# A minibinder against a Bacteroidota response regulator

A phenylalanine in a surface loop stood at the center of the binding site on the target, a response regulator transcription factor from Bacteroidota. Prolines lay to either side of it, and a neighboring helix offered leucines, histidines and a glutamate. The starting design was a helical minibinder of 71 residues. All structures and binding changes described here were predicted by computation, not observed experimentally.

Target sequence: MINCIVIDDEPHNIELLTLHIEQIPYLNLVGTAADPIAALQLLNNTEVNLLFLDIQMPGITGLEFLKMLNERYKVILTTAYREYALEGFDLNVVDYLLKPIFFPRFLLAVERAQQQLSIDAKQEEEFIFVKTEYKGKLVKIKLNEIVYIEAKAKYVCFYTADDKSIMVQLNISALNNILLPDRFMRIHKSFIIATPFIVMINGNMVQLEHYKNAVPIGQTYRDSFMSRMTKKVLNNMVKDPLNSAISKD

Starting binder sequence: SAFRKILDKNIFTPLEFKYAVKLYREGGFKDEEDFEDHFVEQLRPEVEAAGITEEEFREGIREGMEILERQ

Predicted structure:
């Protein structure tokens, strides 16, 4: 069940979006707001996961309001103005809906929001405990904070997004069976990386967020790594059936 | 009538259409072709599934606009 609100100063759009929301059984409309102050009050008093946010509102714009919200919420922008659709990309919005909003396009945007909310919830809850060199100490490591893992002689070192490291007397091979395969890949005899932190792949080197030193791809790991990464490469210079199907409008 | 075909096939609802025409009257579109293009861009799969040609669809939109203007 996804708790959502509609933020729009036009009563007809609120009415239309309300009817669209009512057709989708996993959506729960918990309120509407015609201005940013009313919207903030709803957000402070009610658990909300998804916002339908009009760009043009009295007082402050929807884009300015979105910047105030951080990344806590999934946001679908609505607008009568075609030129604003690209500006929301940098603000981590789920989708952009051009008014008038018809139900098929609305449903597609909501399905994207549902998928993103499901992934985020799963990843935030996962952790492991590791034994450090100090006898009897267990240290909790959240999986979503691990950037990469390096084998150093009889230890592995977990490098986290807060620029800290945790050393554990452990064989790196034991980690392949414990770590989530959709998030972590062993790319070298000495390295496991978290794929969400990849910034750049350049030759046989991978650049990661938070750490300046690139991580090498071992020869025996290269084919498996590149096969997975190729699925994420945008290939719009080539006519393929998926891109053609997506552009049917 | 082409507009009646559109409504009978449930391609869009009367509420969706009334709000679209309201936006058109308020200057939300460059011209009538731009208005019709928005419908086509949003609803082409539904139009094709209903067996209606794009030209029949546009004609139905124009008929609906005329009907609302008389009211």
């Amino acid at each position: 069940m996804i708790n959502c609100i509609v933020i729009d100063d036009e009563p007809h759009n609120i009415e239309l979006l309300t009817l669209h929301i009512e057709q989708i059984p996993y959506l729960n409309l918990v309120g509407t707001a015609a201005d940013p102050i009313a919207a903030l009050q709803l957000l402070n008093n009610t658990e909300v996961n998804l916002l339908f946010l009009d760009i043009q509102m009295p007082g402050i714009t929807g884009l300015e309001f979105l910047k105030m919200l951080n990344e806590r919420y999934k946001v679908i922008l609505t607008t009568a103005y075609r030129e604003y659709a690209l500006e929301g990309f940098d603000l981590n919005v789920v989708d952009y809906l051009l008014k008038p909003i018809f139900f098929p396009r609305f449903l597609l945007a909501v399905e994207r929001a549902q998928q993103q909310l499901s992934i985020d919830a799963k990843q935030e809850e996962e952790f492991i405990f590791v034994k450090t060199e100090y006898k009897g100490k267990l240290v909790k490591i959240k999986l979503n904070e691990i950037v990469y893992i390096e084998a150093k002689a009889k230890y592995v070192c977990f490098y986290t997004a807060d620029d800290k490291s945790i050393m554990v007397q452990l064989n790196i091979s034991a980690l392949n069976n414990i770590l989530l395969p959709d998030r972590f890949m062993r790319i070298h005899k000495s390295f496991i990386i978290a794929t969400p932190f990849i910034v750049m792949i350049n030759g046989n080197m991978v650049q990661l967020e938070h750490y300046k030193n690139a991580v090498p791809i071992g020869q025996t790991y290269r084919d498996s790594f590149m096969s997975r990464m190729t699925k994420k490469v945008l290939n719009n210079m080539v006519k393929d059936p998926l891109n053609s199907a997506i552009s049917k409008d | 009538s082409a507009f009646r075909k559109i409504l009978d096939k449930n391609i869009f609802t009367p509420l969706e259409f009334k709000y679209a025409v309201k936006l058109y009257r308020e200057g939300g579109f460059k011209d009538e072709e731009d208005f019709e293009d928005h419908f086509v861009e949003q609803l082409r799969p539904e139009v094709e599934a209903a067996g209606i040609t794009e030209e029949e669809f546009r004609e139905g939109i124009r008929e609906g606009m005329e009907i609302l203007e008389r009211q």

Binder helix 2 lay along the target's E10–H20 stretch and reached its L98–R105 segment. Binder helix 3 covered that segment, including the central F102, and formed salt bridges with target R82. Each mutant was made from the baseline, the best binder design up to that point, and compared with it.

## Helix 3 and the loop before it

Introducing F17M and H38F gave a predicted improvement in binding, and this mutant became the baseline. In helix 3, binder H38 had hydrogen-bonded to target R82 and the backbone of target P100. Phenylalanine gave up those bonds but stayed against target L98 and P100 and reached F102, suggesting that this patch favored nonpolar cover. Elsewhere, binder Y19 gained a hydrogen bond to target E15, and binder E41 lost its salt bridge to target R82. Position 17 made no lasting contact, although its share of the gain was not isolated.

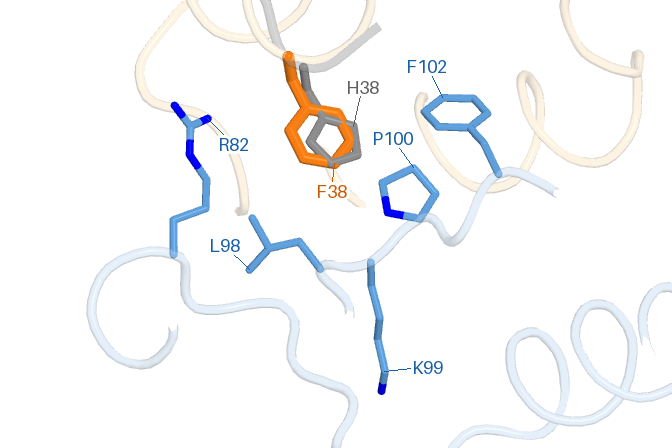
H38F beside target R82, L98, P100 and F102, with the old side chain in gray, the new one in orange and target residues in blue. These views use one predicted model apiece and draw its polar contacts as dashes; some don't hold up in repeat predictions, and the text doesn't count them.

Once G28V was added, the binder was predicted to hold the target more tightly, and the mutation was kept. The loop glycine had made no stable contact, whereas valine rested against target A80, probably extending the nonpolar interface.

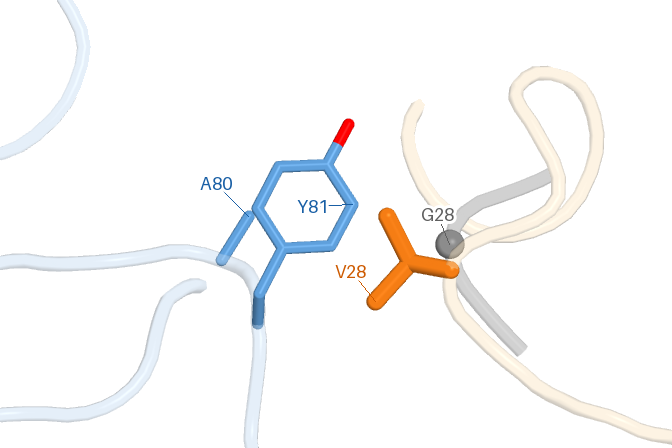
G28V beside target A80 and Y81.

Given E36Q, the binder was expected to bind about the same, and the baseline stood. Neither side chain at this helix 3 position engaged the target. Binder F29 lost a contact with target R82 at no evident cost.

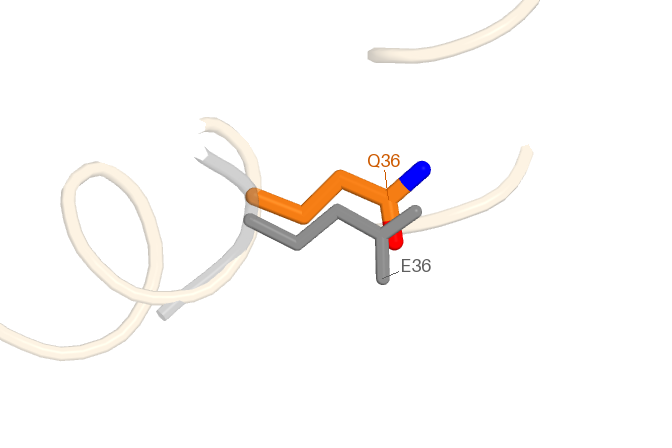
E36Q, with no target residue near enough to draw.

The F29L mutant came out far behind the baseline in predicted binding. Binder F29 had leaned against target R82 from the loop, and with leucine the binder could not be placed reliably. The aromatic ring may have supported the loop's shape, but no contacts were available to confirm this.

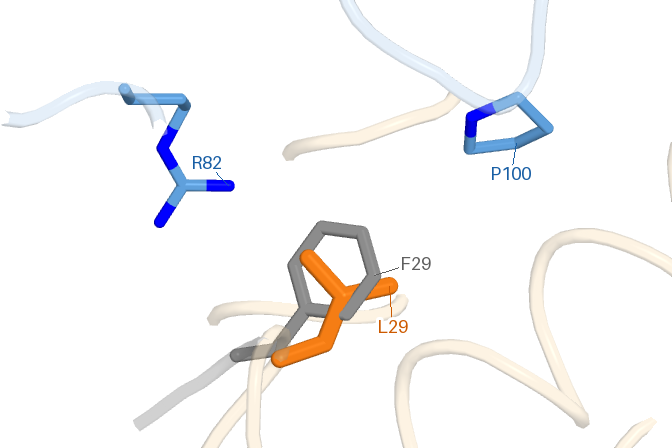
F29L overlaid on the baseline pose, near target R82 and P100.

Together, F29M and F38P made for a far worse binder in the prediction, with no dependable bound arrangement. The mutations removed both the ring beside target R82 and the ring covering target L98, K99, P100 and F102. Proline may also have distorted helix 3.

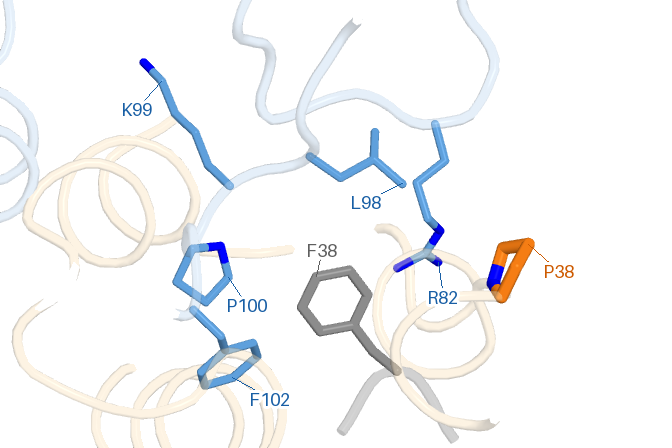
F38P overlaid on the baseline pose, near target R82, L98, P100 and F102.

Introducing F29Y and L43A brought a large decline in predicted binding and left the binder's position uncertain. Binder L43 had covered target F102 and P104, which alanine was probably too short to do. Tyrosine kept a ring at position 29, but this mutant did not separate the two effects.

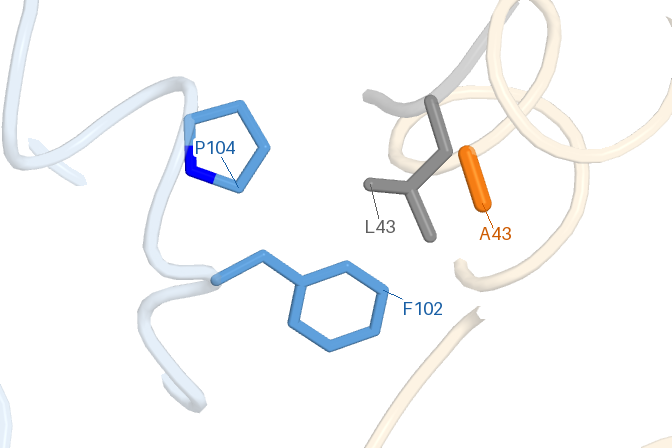
L43A beside target F102 and P104.

With N10G, E36Q, F38H and V47I in place, the binder was modelled as binding far more loosely. The restored histidine regained its hydrogen bond to the backbone of target P100 but lost phenylalanine's contact with target K99. The other mutated positions made no lasting contact. The result fitted a preference for phenylalanine at position 38 without excluding indirect effects of the other mutations.

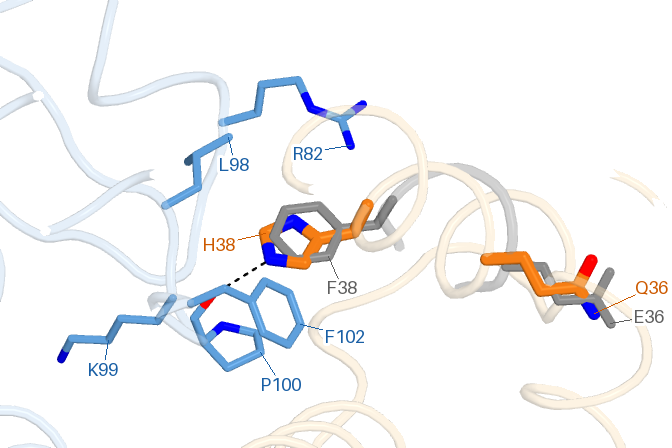
F38H and E36Q, shown with target R82, L98, K99, P100 and F102.

## The helical faces and flanking loops

Given Y19F and A20I, the binder was expected to bind far worse, and no trustworthy complex emerged. In helix 2, binder Y19 had touched target H12 and L16 and hydrogen-bonded to target E15, while binder A20 sat against target P100. Losing the hydroxyl or crowding the proline with isoleucine could each have been responsible.

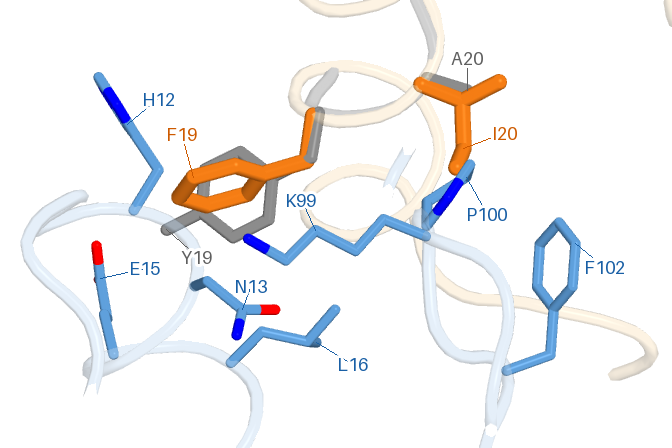
Y19F and A20I overlaid on the baseline pose, near target H12, E15, L16 and P100.

The mutant carrying L43R and E46D fell far behind the baseline in computed binding. Arginine still reached target F102 and P104 but brought a charge to their nonpolar surface. The shorter aspartate lost the contact that binder E46 had made with target P104, and binder F38 slipped off target L98. Either mutation could have contributed.

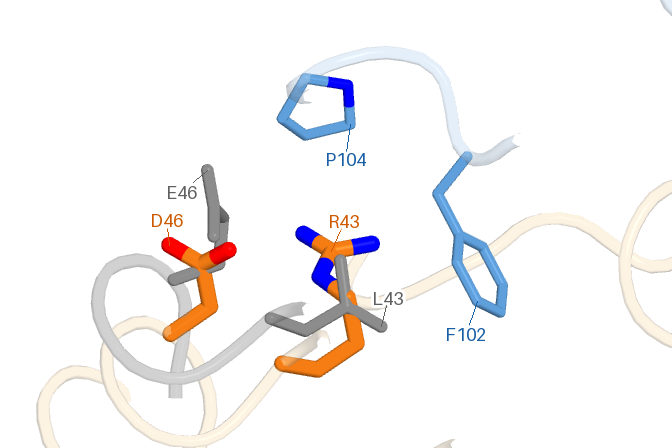
L43R and E46D beside target F102 and P104.

Pairing F29D with F38M made for a far weaker predicted binder, whose placement was unresolved. A small charged residue replaced the ring near target R82, and a flexible chain replaced the ring over target L98, K99, P100 and F102. The loss of either ring was a plausible cause.

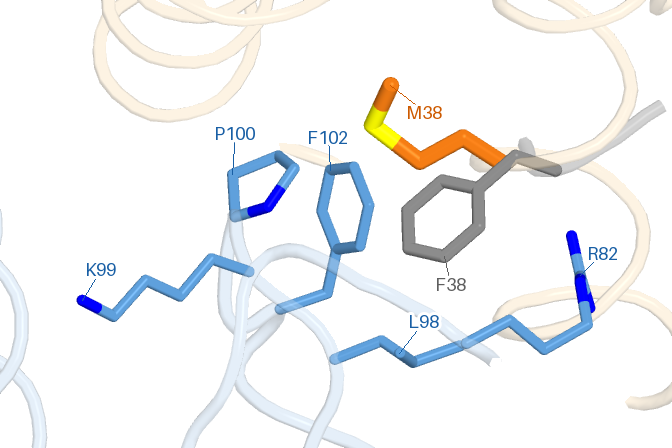
F38M beside target R82, L98, K99, P100 and F102.

Introducing N10G alone produced essentially no shift in predicted binding, and it was not kept. This loop position made no stable target contact in either form. Since E36Q had also been neutral alone, the loss in the earlier four-mutation combination more likely came from F38H or V47I.

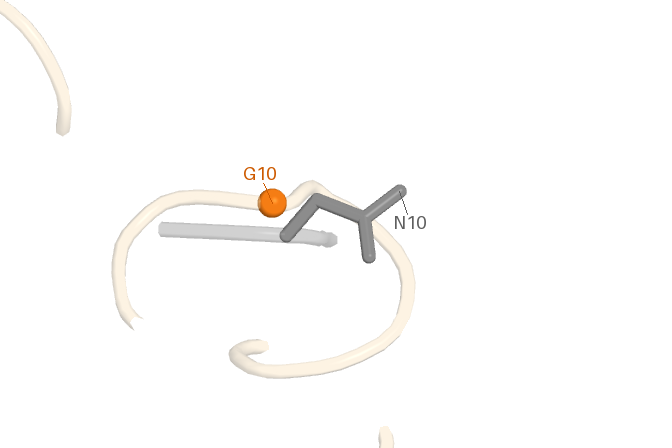
N10G, with no target residue near enough to draw.

Once T13N and K22V were introduced, the binder was predicted to bind more tightly, and both entered the baseline. Binder K22 had formed a salt bridge with target E10 and lain against target H12; valine kept only the latter contact. Binder N13 just grazed target L19, while binder Y19 gained a contact with target K99. The salt bridge thus appeared dispensable, as exposed ion pairs often are, although neither mutation could be credited alone.

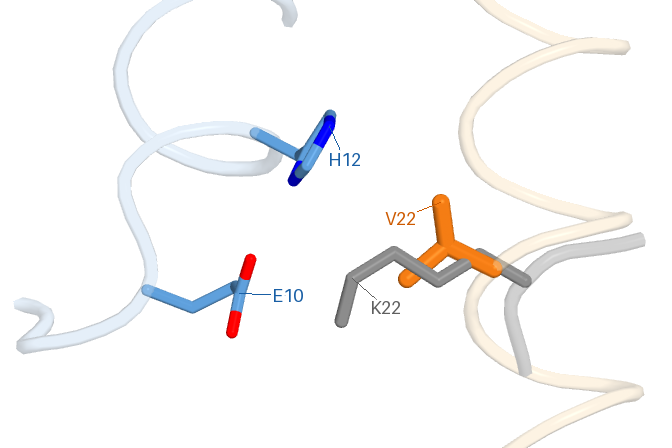
K22V beside target E10 and H12.

Given L15Y and D34A, the binder was expected to bind worse. At position 15, tyrosine stayed against target E15 but traded target L16 for L19. Alanine removed the salt bridge between binder D34 and target R82, and binder E16 lost a hydrogen bond to target H20. Binder E41 paired with the arginine instead, apparently without making up the difference.

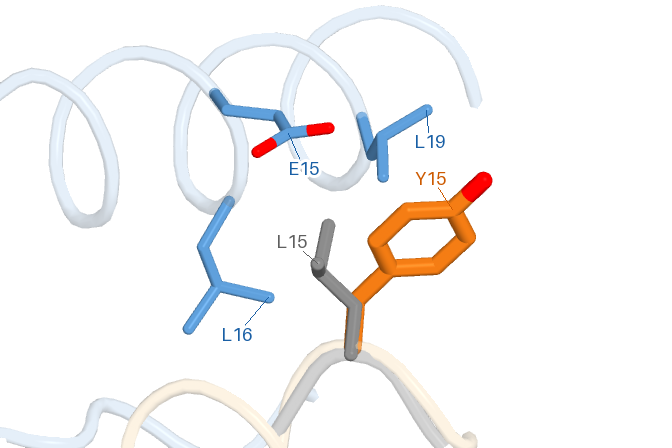
L15Y beside target E15, L16 and L19.

The mutant with L23F and V28I came out far behind the baseline in the prediction. Phenylalanine met target K99 and P100 as leucine had, but isoleucine only brushed target A80 and R82. Binder Y19 also shifted from target N13 and K99 toward E15 and L16. The added bulk may have disturbed a close fit at either position.

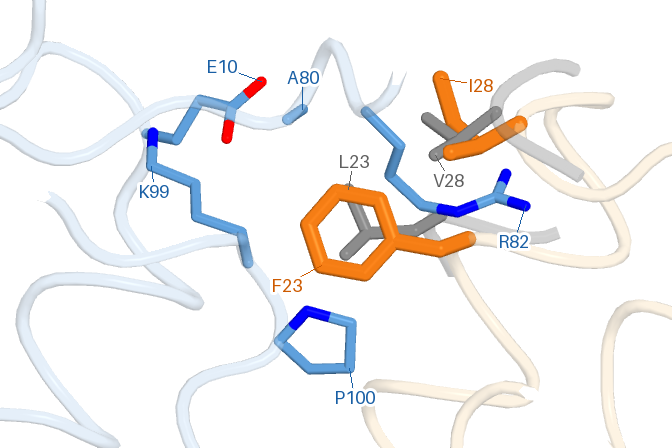
L23F and V28I, shown with target A80, R82, K99 and P100.

Combining F29N and F38H made for a far worse modelled binder that could not be positioned with confidence. Binder F29 had only skimmed target R82 and P100 in this baseline, while binder F38 still covered the patch around target P100. Polar replacements may have weakened the loop, the nonpolar contact or both.

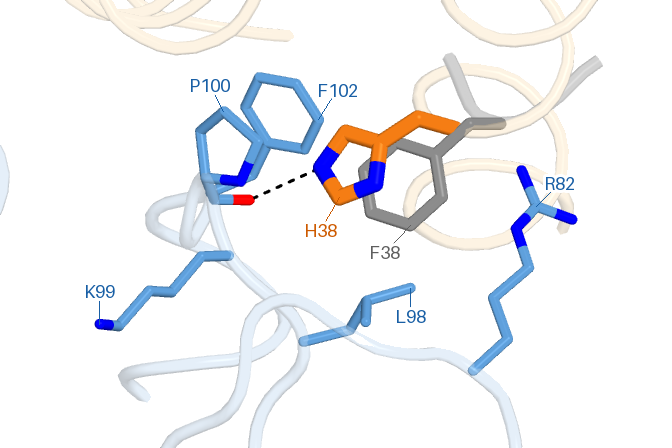
F38H beside target R82, L98, K99, P100 and F102.

## The rim and the outer helices

Introducing I11V gave no appreciable change in predicted binding, so the baseline was retained. Neither loop residue engaged the target. Binder L15 gained a contact with target L19, and binder E16 lost its hydrogen bond to target H20.

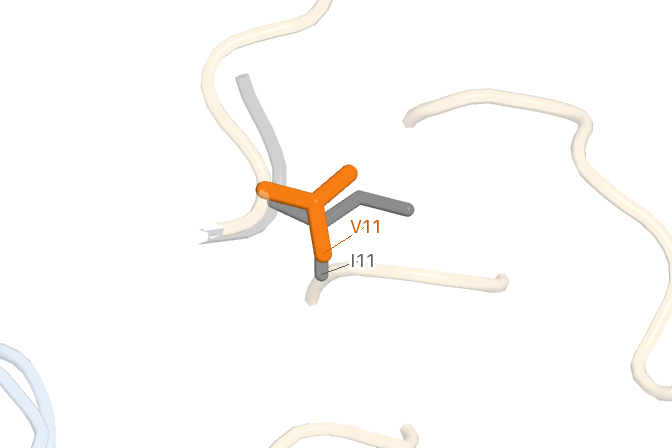
I11V, with no target residue near enough to draw.

With R4Q, K5E, F29Y and L68I in place, the binder was predicted to bind more tightly, and all four were kept. Positions 4 and 5 in helix 1 and position 68 in helix 4 had no lasting target contact, and binder Y29 only lightly touched target K99 and P100. Binder L15 gained a contact with target L19, as did binder V28 with target Y81. The contacts did not reveal which mutation helped. Tyrosine was tolerated at position 29 here, which pointed to L43A as the likelier cause of the loss when those two were paired.

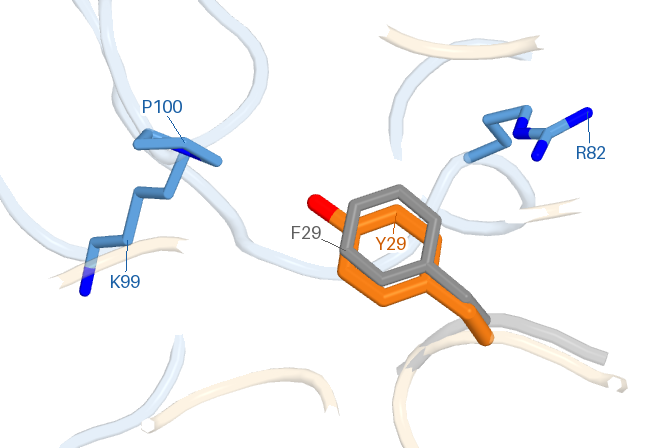
F29Y beside target R82, K99 and P100.

## The complete interface

This last mutant was the best design overall, with a confidently modelled interface and far better predicted binding than the start. It carried R4Q, K5E, T13N, F17M, K22V, G28V, F29Y, H38F and L68I.

Final binder sequence: SAFQEILDKNIFNPLEMKYAVVLYREGVYKDEEDFEDFFVEQLRPEVEAAGITEEEFREGIREGMEIIERQ

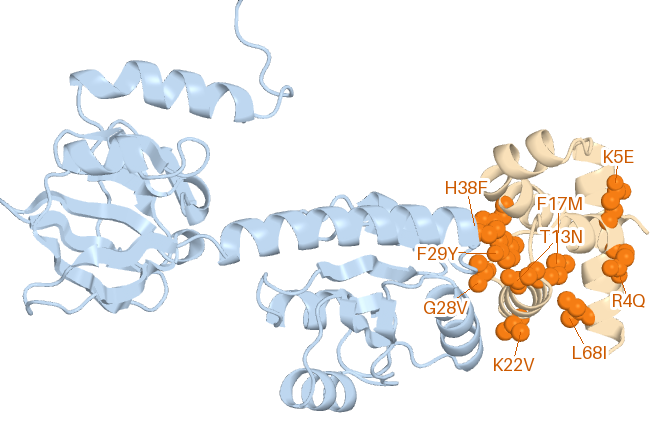
The final complex, with the target in pale blue, the binder in pale orange and side chains that differ from the start as orange spheres.

The predictions favored close nonpolar cover of target P100, F102 and P104. Phenylalanine at binder position 38 and leucine at 43 supplied it, together with binder F12, A20, L23, F39 and the long side chain of E46. Valine at binder position 28, against target A80, gave the only gain traced to a single mutation. Along the target helix, the favored designs kept binder L15, Y19 and a hydrogen-bonding E16, and accepted valine at 22. They also kept the salt bridge from binder D34 to target R82. Binder position 29 appeared to need an aromatic ring despite its slight target contact.

The predictions disfavored leucine at binder position 29 and every mutant that replaced binder F38. They also went against combinations that shortened or charged position 43, enlarged positions 23 and 28, paired a bulkier residue at 20 with loss of the Y19 hydroxyl, or paired tyrosine at 15 with loss of D34. Apart from F29L, these cautions came from mutations made together and were less certain for any one position.